Researcher: A strand glutamate, held by both a lysine and a threonine of our antibody Fv, marks this site on the BRCT domain of Wolbachia pipientis DNA ligase.

The target is: SSDSFLNNKIIVFTGKLRAMSRGEAKVRAKVLGAKISSSLSTKTDYLIAGEDPGSKYKKAMELGVEILDEEQWNRLC

The starting Fv is: VH: QVQLVQSGAEVKKPGASVKVSCKGSGYNFADRTMHWVRQAPGQRLEWIGEIKMFIVNTKYNQKFKGRVTLTVDISASTAYMELSSLRSEDTAVYYCARGDRVARNADGNIWGQGTLVTVSS VL: DVVMTQSPLSLPVTPGEPASISCRSSQSLLNSYGYTSLNWYLQKPGQSPQLLIIGVSNRLSGVPDRFSGSGSGTDFTLKISRVEAEDVGVYYCMQYSYSSITFGQGTKVEIK

A model of the two together, with the target as the first chain:
């Protein structure tokens, strides 16, 4: 089965990941069935935050959007 | 409807342990962080810790580190808080609470009903 | 730990009148990523706490618009433009801008 936890989840990436490029991370997320968005909103399920995550991190914290750091993201891959 | 239902009141002696359960329904249980908070009689709310259930990642208030363990049984949609080496100061109502979010729909603030734990000799 | 201090601790109000609750933190809640995580809760008598406002000023769905939150840095305010009987209870501010979460002492709002 391909029933991953990320299936049909809306994901936003921000900041720099150390273990992989953002392009590689987005490909992995799509393989797991996620929908990738370039902008954060109240519809976002997870923000994946690398180093220096900027304003998207701020908005996620203010809205209570679940945030995963790179280590947590790697556990899903 | 979204609910968190906690286990019943407990009376314990100093030095014992207690394990409080929190069963969720009405949402995808693994999708949200679960927090545990307590309130001693007449006192402010005090955060105990959190668990991100889908990766089983915990974070604890240092005041409780070494005495508290947060766990989850995703298949039973149940989170647990175990507090060991109980003292009389641990007498409180213990709450589970789903992580807060600005709702786009029915995603609101959800807390369990509370579990009174009384520690007395 | 970040100490959260509320004032007043007791607030008797006349129905229909405005109310204002202050919350001050021992250090800035604007963290290095530029966010401020300050929430307001109401605990009605005999009930679990319920969230009113997340992230300083964002009302949860279903919370009446008579509730508003404001502030920045170390100083935050919850205002109720017209207090109703159902608004009685203890109001708490809470910070989540740092690794540990801390609550204020509570402000008990009562009808006088």
């Amino acid at each position: 089965s391909s029933d991953s936890f990320l299936n049909n989840k809306i994901i936003v990436f921000t900041g720099k990941l150390r273990a992989m490029s953002r392009g590689e991370a987005k490909v992995r997320a799509k393989v797991l069935g996620a929908k990738i968005s370039s902008s954060l909103s109240t519809k976002t399920d997870y923000l994946i935050a690398g180093e220096d995550p900027g304003s998207k991190y701020k908005k996620a914290m203010e809205l209570g959007v679940e945030i995963l750091d790179e280590e947590q993201w790697n556990r899903l891959c | 409807q979204v609910q968190l239902v906690q286990s019943g009141a407990e009376v314990k002696k100093p030095g014992a342990s207690v394990k409080v359960s929190c069963k969720g329904s009405g949402y995808n249980f693994a999708d949200r962080t679960m927090h545990w908070v307590r309130q001693a009689p007449g006192q402010r709310l005090e955060w105990i810790g959190e668990i991100k259930m889908f990766i089983v990642n915990t974070k604890y208030n240092q005041k409780f580190k070494g005495r508290v363990t947060l766990t989850v049984d995703i298949s039973a949609s149940t989170a647990y808080m175990e507090l060991s080496s109980l003292r009389s100061e641990d007498t409180a109502v213990y709450y589970c609470a789903r992580g807060d979010r600005v709702a786009r729909n029915a995603d609101g603030n959800i807390w369990g009903q509370g579990t009174l734990v009384t520690v007395s000799s | 730990d970040v100490v959260m201090t509320q004032s007043p601790l007791s607030l008797p109000v006349t129905p229909g009148e405005p109310a204002s609750i202050s919350c001050r933190s021992s250090q800035s809640l604007l963290n290095s990523y530029g966010y401020t995580s300050l929430n307001w809760y109401l605990q009605k008598p005999g009930q679990s706490p319920q969230l009113l406002i997340i992230g300083v000023s964002n009302r949860l769905s279903g919370v009446p618009d008579r509730f508003s939150g404001s502030g920045s840095g170390t100083d935050f305010t919850l205002k109720i433009s017209r207090v109703e009987a159902e608004d009685v209870g203890v109001y708490y501010c809470m910070q989540y801008s740092y690794s540990s979460i801390t609550f204020g002492q509570g402000t008990k709002v009562e009808i006088k």

Modeller: That glutamate is E66. Every structure and outcome here is computed, not measured. Antibody residues are marked heavy or light and numbered sequentially along each chain; unmarked residues are the target's.

Researcher: Heavy I55 rests against Q72 and L76, while heavy R101 touches G64 and hydrogen-bonds to the T42 and T44 backbones. Would I to V at heavy position 55, with R to W at heavy 101, alter binding?

Modeller: Yes, it is predicted to weaken. This mutant cannot be placed reliably, so contacts explain nothing and neither change can be singled out.

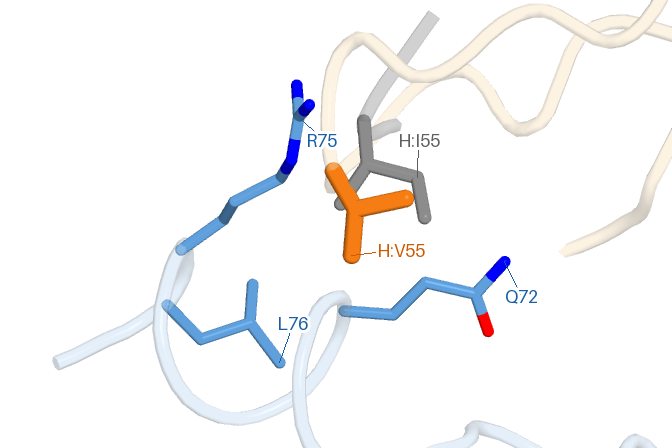
I to V at heavy 55, old side chain gray and new orange, with target Q72, R75 and L76 blue. These views use one predicted model apiece and draw its polar contacts as dashes; the text follows the consensus of the predictions, so the two can differ.

Researcher: Heavy N57 hydrogen-bonds to Q72, and heavy D100 grazes G64. Does N to E at heavy 57, with D to Q at heavy 100, improve or worsen binding?

Modeller: It improves predicted binding, making this mutant the template for further changes. Heavy E57 keeps the Q72 bond and adds a salt bridge to R75, while heavy Q100 still only grazes G64. The charge pairing plausibly helps, though neither change is isolated.

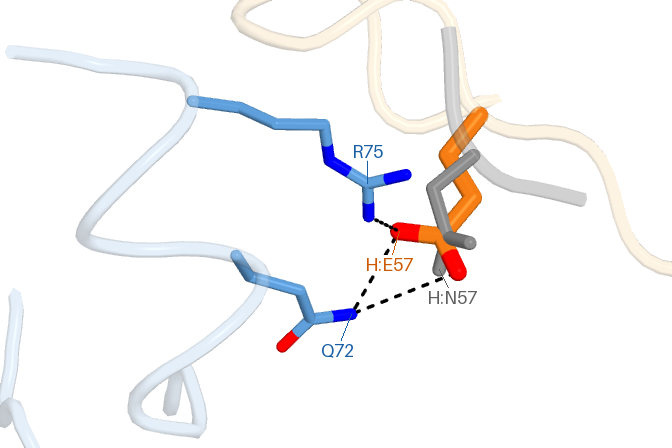
N to E at heavy 57, with Q72 and R75.

Researcher: Heavy F54, in CDR-H2, nestles among F5, Y46, E66 and L68. Tighter or looser after F to N?

Modeller: Looser, as modelled. Asparagine touches F5 and L76 and hydrogen-bonds to Y46, but heavy T33 loses its bonds to E66. This largely hydrophobic patch probably prefers a ring to a small amide.

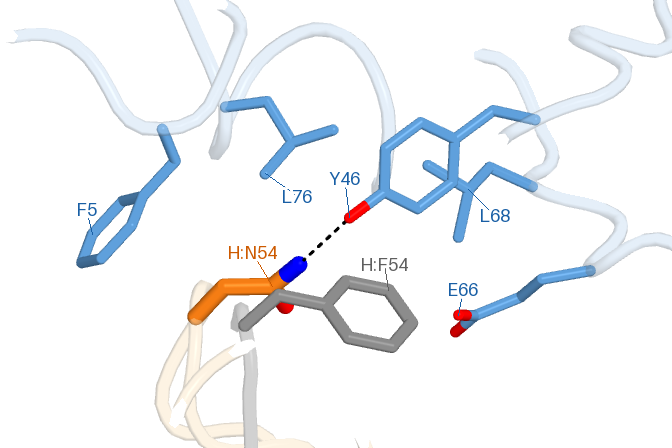
F to N at heavy 54, with F5, Y46, E66, L68 and L76.

Researcher: In the template, heavy R101 contacts G64 and the T44 backbone, and light I54, in the framework, brushes E62. Would R to S at heavy 101, with I to A at light 54, make a difference?

Modeller: No, essentially none is predicted, and the template stays. Serine just brushes M61, and alanine has no consistent partner. The arginine's contacts seem dispensable here, perhaps offset by heavy F54 reaching L76 and heavy I55 reaching R75.

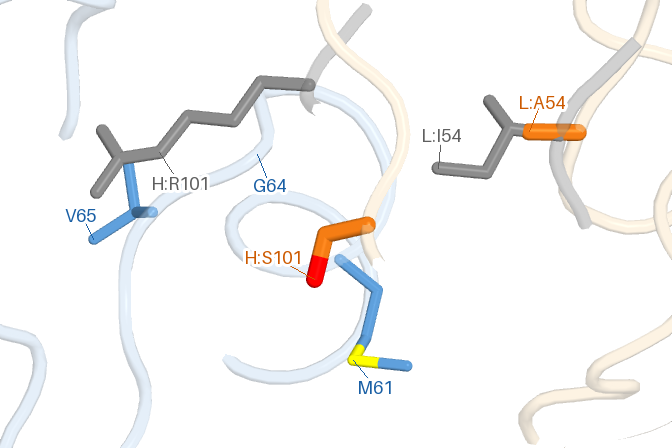
R to S at heavy 101 and I to A at light 54, the old binder overlaid on the new pose, with M61, G64 and V65.

Researcher: Light Y96, in CDR-L3, only skims M61. Can you tell me whether Y to F improves or worsens binding?

Modeller: It greatly improves predicted binding and joins the template. Phenylalanine settles against M61, and light Y35 gains contact with Y57. Shedding the polar hydroxyl probably lets the ring fit the greasy methionine better.

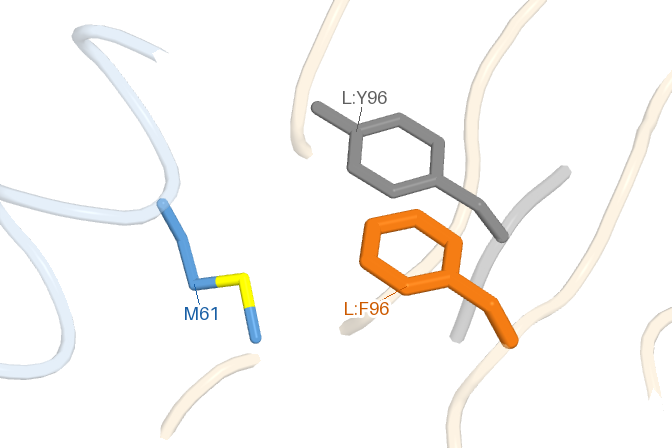
Y to F at light 96, with M61.

Researcher: Heavy K52 forms a salt bridge with E66. Tighter or looser after K to F?

Modeller: Far looser, by prediction. No trustworthy arrangement emerges, but phenylalanine cannot supply the positive charge that E66 presumably favors.

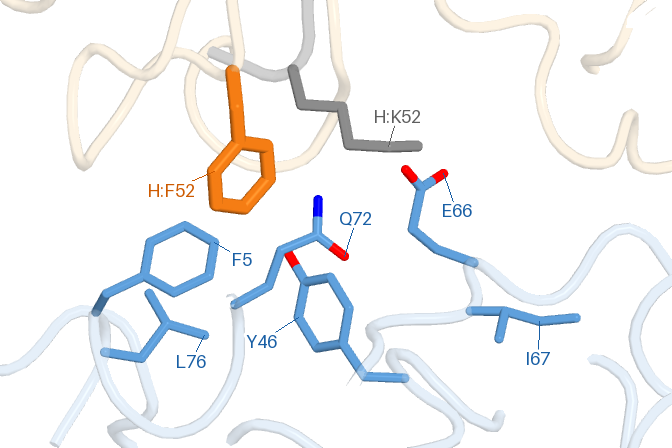
K to F at heavy 52, with F5, Y46, E66 and Q72.

Researcher: Heavy I55 lies along a helix, against Q72, R75 and L76. Would I to L leave binding any different?

Modeller: Yes, much weaker in the prediction. Leucine keeps Q72 and L76 but misses R75. Heavy R32 also loses G64 and E66, and heavy T33 its backbone bond to E66. The altered branching may shift how the heavy loops sit.

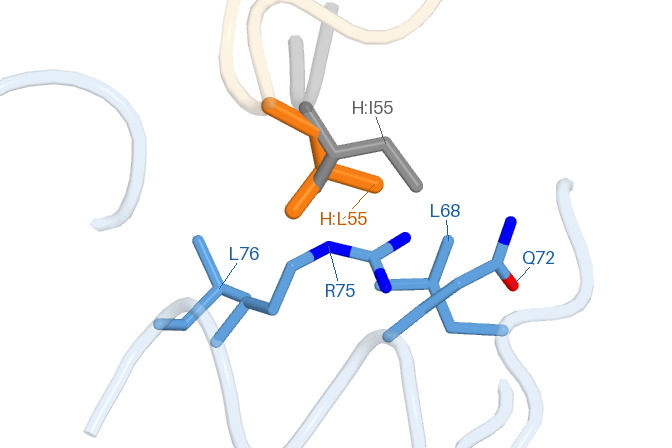
I to L at heavy 55, with L68, Q72, R75 and L76.

Researcher: Does K to T at heavy 52, the lysine paired with E66, improve or worsen binding?

Modeller: It sharply worsens computed binding. Threonine finds no lasting contact, and heavy T33 and F54 lose contacts with E66 too. With both an aromatic and a small polar replacement faring badly, lysine's charge and reach likely matter.

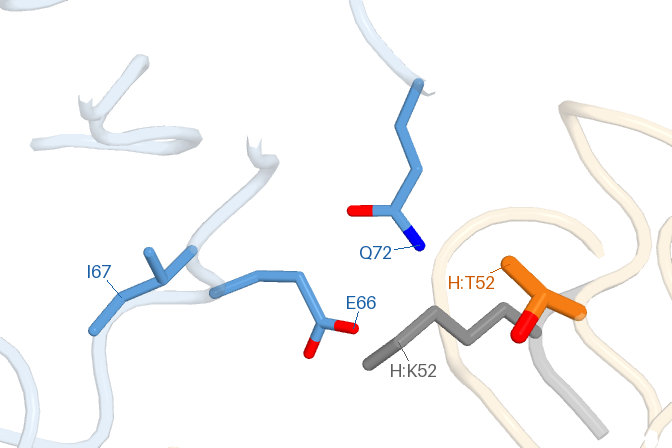
K to T at heavy 52, with E66, I67 and Q72.

Researcher: Heavy E57 engages Q72 and R75, and heavy R101 the T42 and T44 backbones. Tighter or looser after E to D at heavy 57 and R to Q at heavy 101?

Modeller: Much looser, as modelled. Aspartate keeps both partners, while glutamine merely grazes L63 and G64. Losing the arginine is tolerated in the serine mutant, so the contacts don't settle the cause.

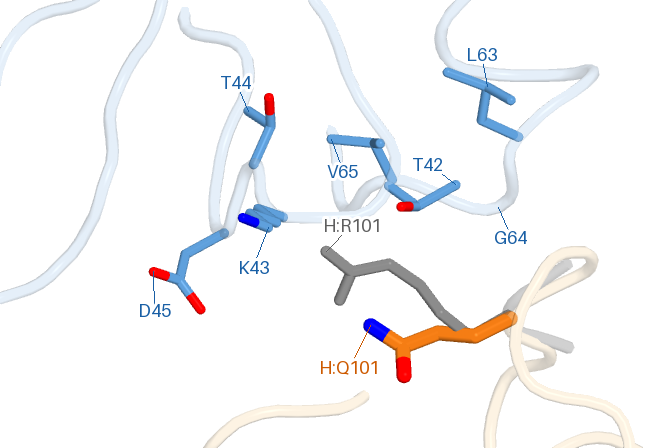
R to Q at heavy 101, with T42, T44, L63 and G64.

Researcher: In the template, heavy R32 of CDR-H1 salt-bridges E66 and hydrogen-bonds to the G64 backbone. Would R to Y alter binding?

Modeller: Yes, it is expected to be far weaker. Tyrosine makes no stable contact, and its neighbors lose hydrogen bonds, heavy D31 to Y46 and heavy T33 to E66. New CDR-H3 bonds to D45 and L63 apparently cannot replace an arginine that anchors its loop.

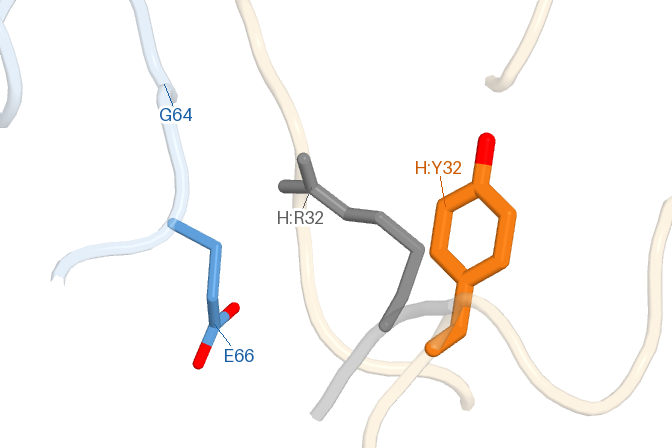
R to Y at heavy 32, with G64 and E66.

Researcher: In CDR-L1, light Y33 leans on P53 and Y57, and light Y35 on Y57, K58 and M61. Does Y to D at light 33, with Y to S at light 35, help or hurt?

Modeller: It hurts predicted binding badly. Aspartate keeps only Y57, serine keeps K58 and M61, and heavy R32 loses its bonds. The smaller polar pair probably covers this helix poorly, though their effects cannot be separated.

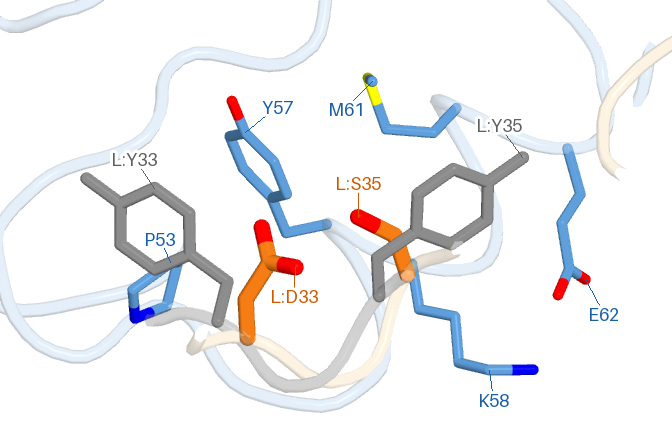
Y to D at light 33 and Y to S at light 35, with P53, Y57, K58 and M61.

Researcher: Heavy T33 holds E66 through backbone and side-chain hydrogen bonds. Tighter or looser after T to N?

Modeller: Far looser, by prediction. Asparagine still bonds to E66, but the backbone bond goes, as do heavy R32's bonds to G64 and E66. Threonine's compact, branched shape may keep the loop aligned with the strand.

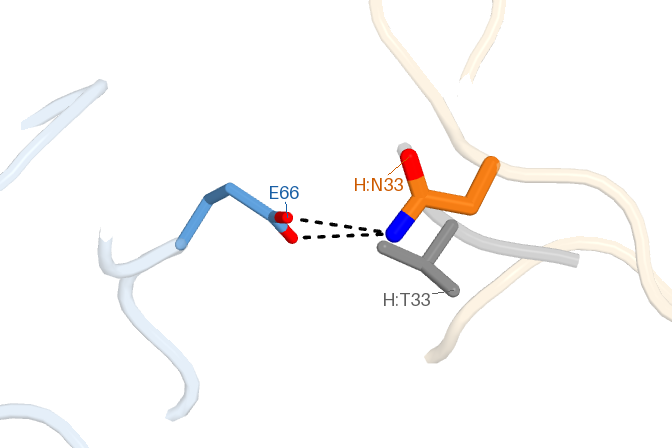
T to N at heavy 33, with E66.

Researcher: Heavy T33 bonds to E66, and heavy I55 touches Q72, R75 and L76. Would T to K at heavy 33, with I to F at heavy 55, bind any differently?

Modeller: Yes, much more weakly, as computed. Phenylalanine adds L68 and a backbone hydrogen bond to R75, but lysine has no steady partner, and heavy R32 and K52 both lose their E66 salt bridges. Crowded positive charges might be responsible, though either change could contribute.

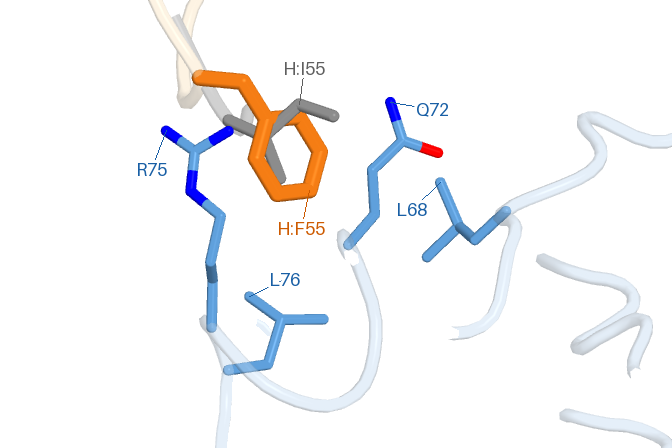
I to F at heavy 55, with L68, Q72, R75 and L76.

Researcher: Heavy M34, in CDR-H1, has no regular contact with the target. Does M to L improve or worsen binding?

Modeller: It improves modelled binding and enters the template. Leucine also stays off the target, yet heavy R101 gains a bond to the L63 backbone, light N31 bonds to Y57, and light I54 meets E62. The effect is presumably indirect, perhaps through packing beneath the loops.

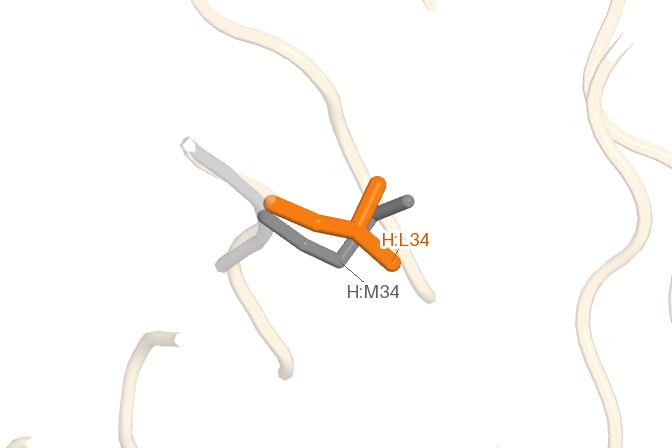
M to L at heavy 34, with no target residue near enough to draw.

Researcher: Light Y33 covers P53 and Y57, and light Y35 covers Y57, K58 and M61. Tighter or looser after Y to I at light 33 and Y to F at light 35?

Modeller: Much looser, in the prediction. Isoleucine moves to K58 and phenylalanine touches K58, M61 and E62, so neither reaches P53 or Y57. Heavy R32 also loses its G64 bond. Hydrophobicity alone seems insufficient for this pair.

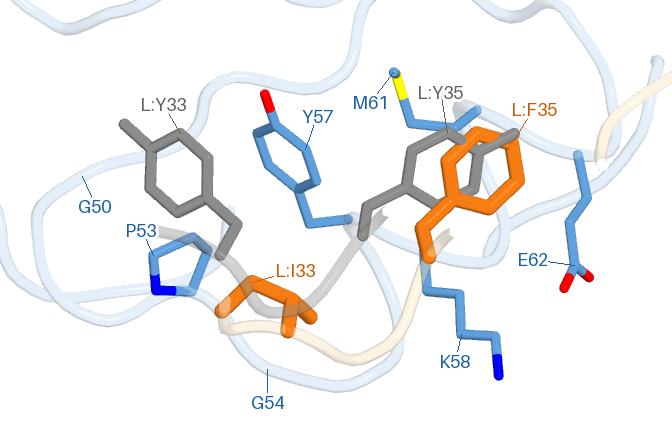
Y to I at light 33 and Y to F at light 35, with P53, Y57, K58, M61 and E62.

Researcher: Which design comes out best overall?

Modeller: The one carrying N to E at heavy 57, D to Q at heavy 100, Y to F at light 96 and M to L at heavy 34. Its predicted binding is far better than the starting design's, with a confidently modelled interface.

Its sequence is: VH: QVQLVQSGAEVKKPGASVKVSCKGSGYNFADRTLHWVRQAPGQRLEWIGEIKMFIVETKYNQKFKGRVTLTVDISASTAYMELSSLRSEDTAVYYCARGQRVARNADGNIWGQGTLVTVSS VL: DVVMTQSPLSLPVTPGEPASISCRSSQSLLNSYGYTSLNWYLQKPGQSPQLLIIGVSNRLSGVPDRFSGSGSGTDFTLKISRVEAEDVGVYYCMQFSYSSITFGQGTKVEIK

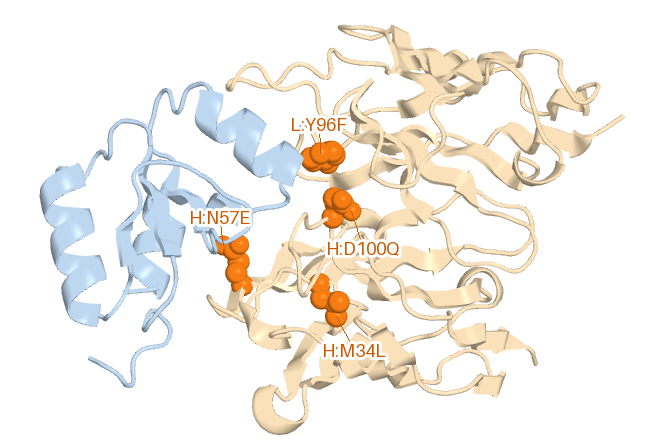
The whole final complex, target pale blue and binder pale orange, with side chains that differ from the start as orange spheres.

Researcher: What does this target want from a binder?

Modeller: The predictions favor surrounding E66 with positive side chains at heavy 32 and 52 and a hydrogen-bonding threonine at heavy 33. Beside that, they favor phenylalanine at heavy 54 for the F5, Y46 and L68 patch, isoleucine at heavy 55 against the helix, and probably glutamate at heavy 57 facing R75.

On the helix carrying Y57 and M61, they favor aromatic rings: tyrosines at light 33 and 35, and phenylalanine at light 96. Leucine at heavy 34 appears to help indirectly, while the need for arginine at heavy 101 remains uncertain.

They argue against removing E66's partners, swapping interface rings for small polar groups, or assuming that a conservative change such as I to L is harmless.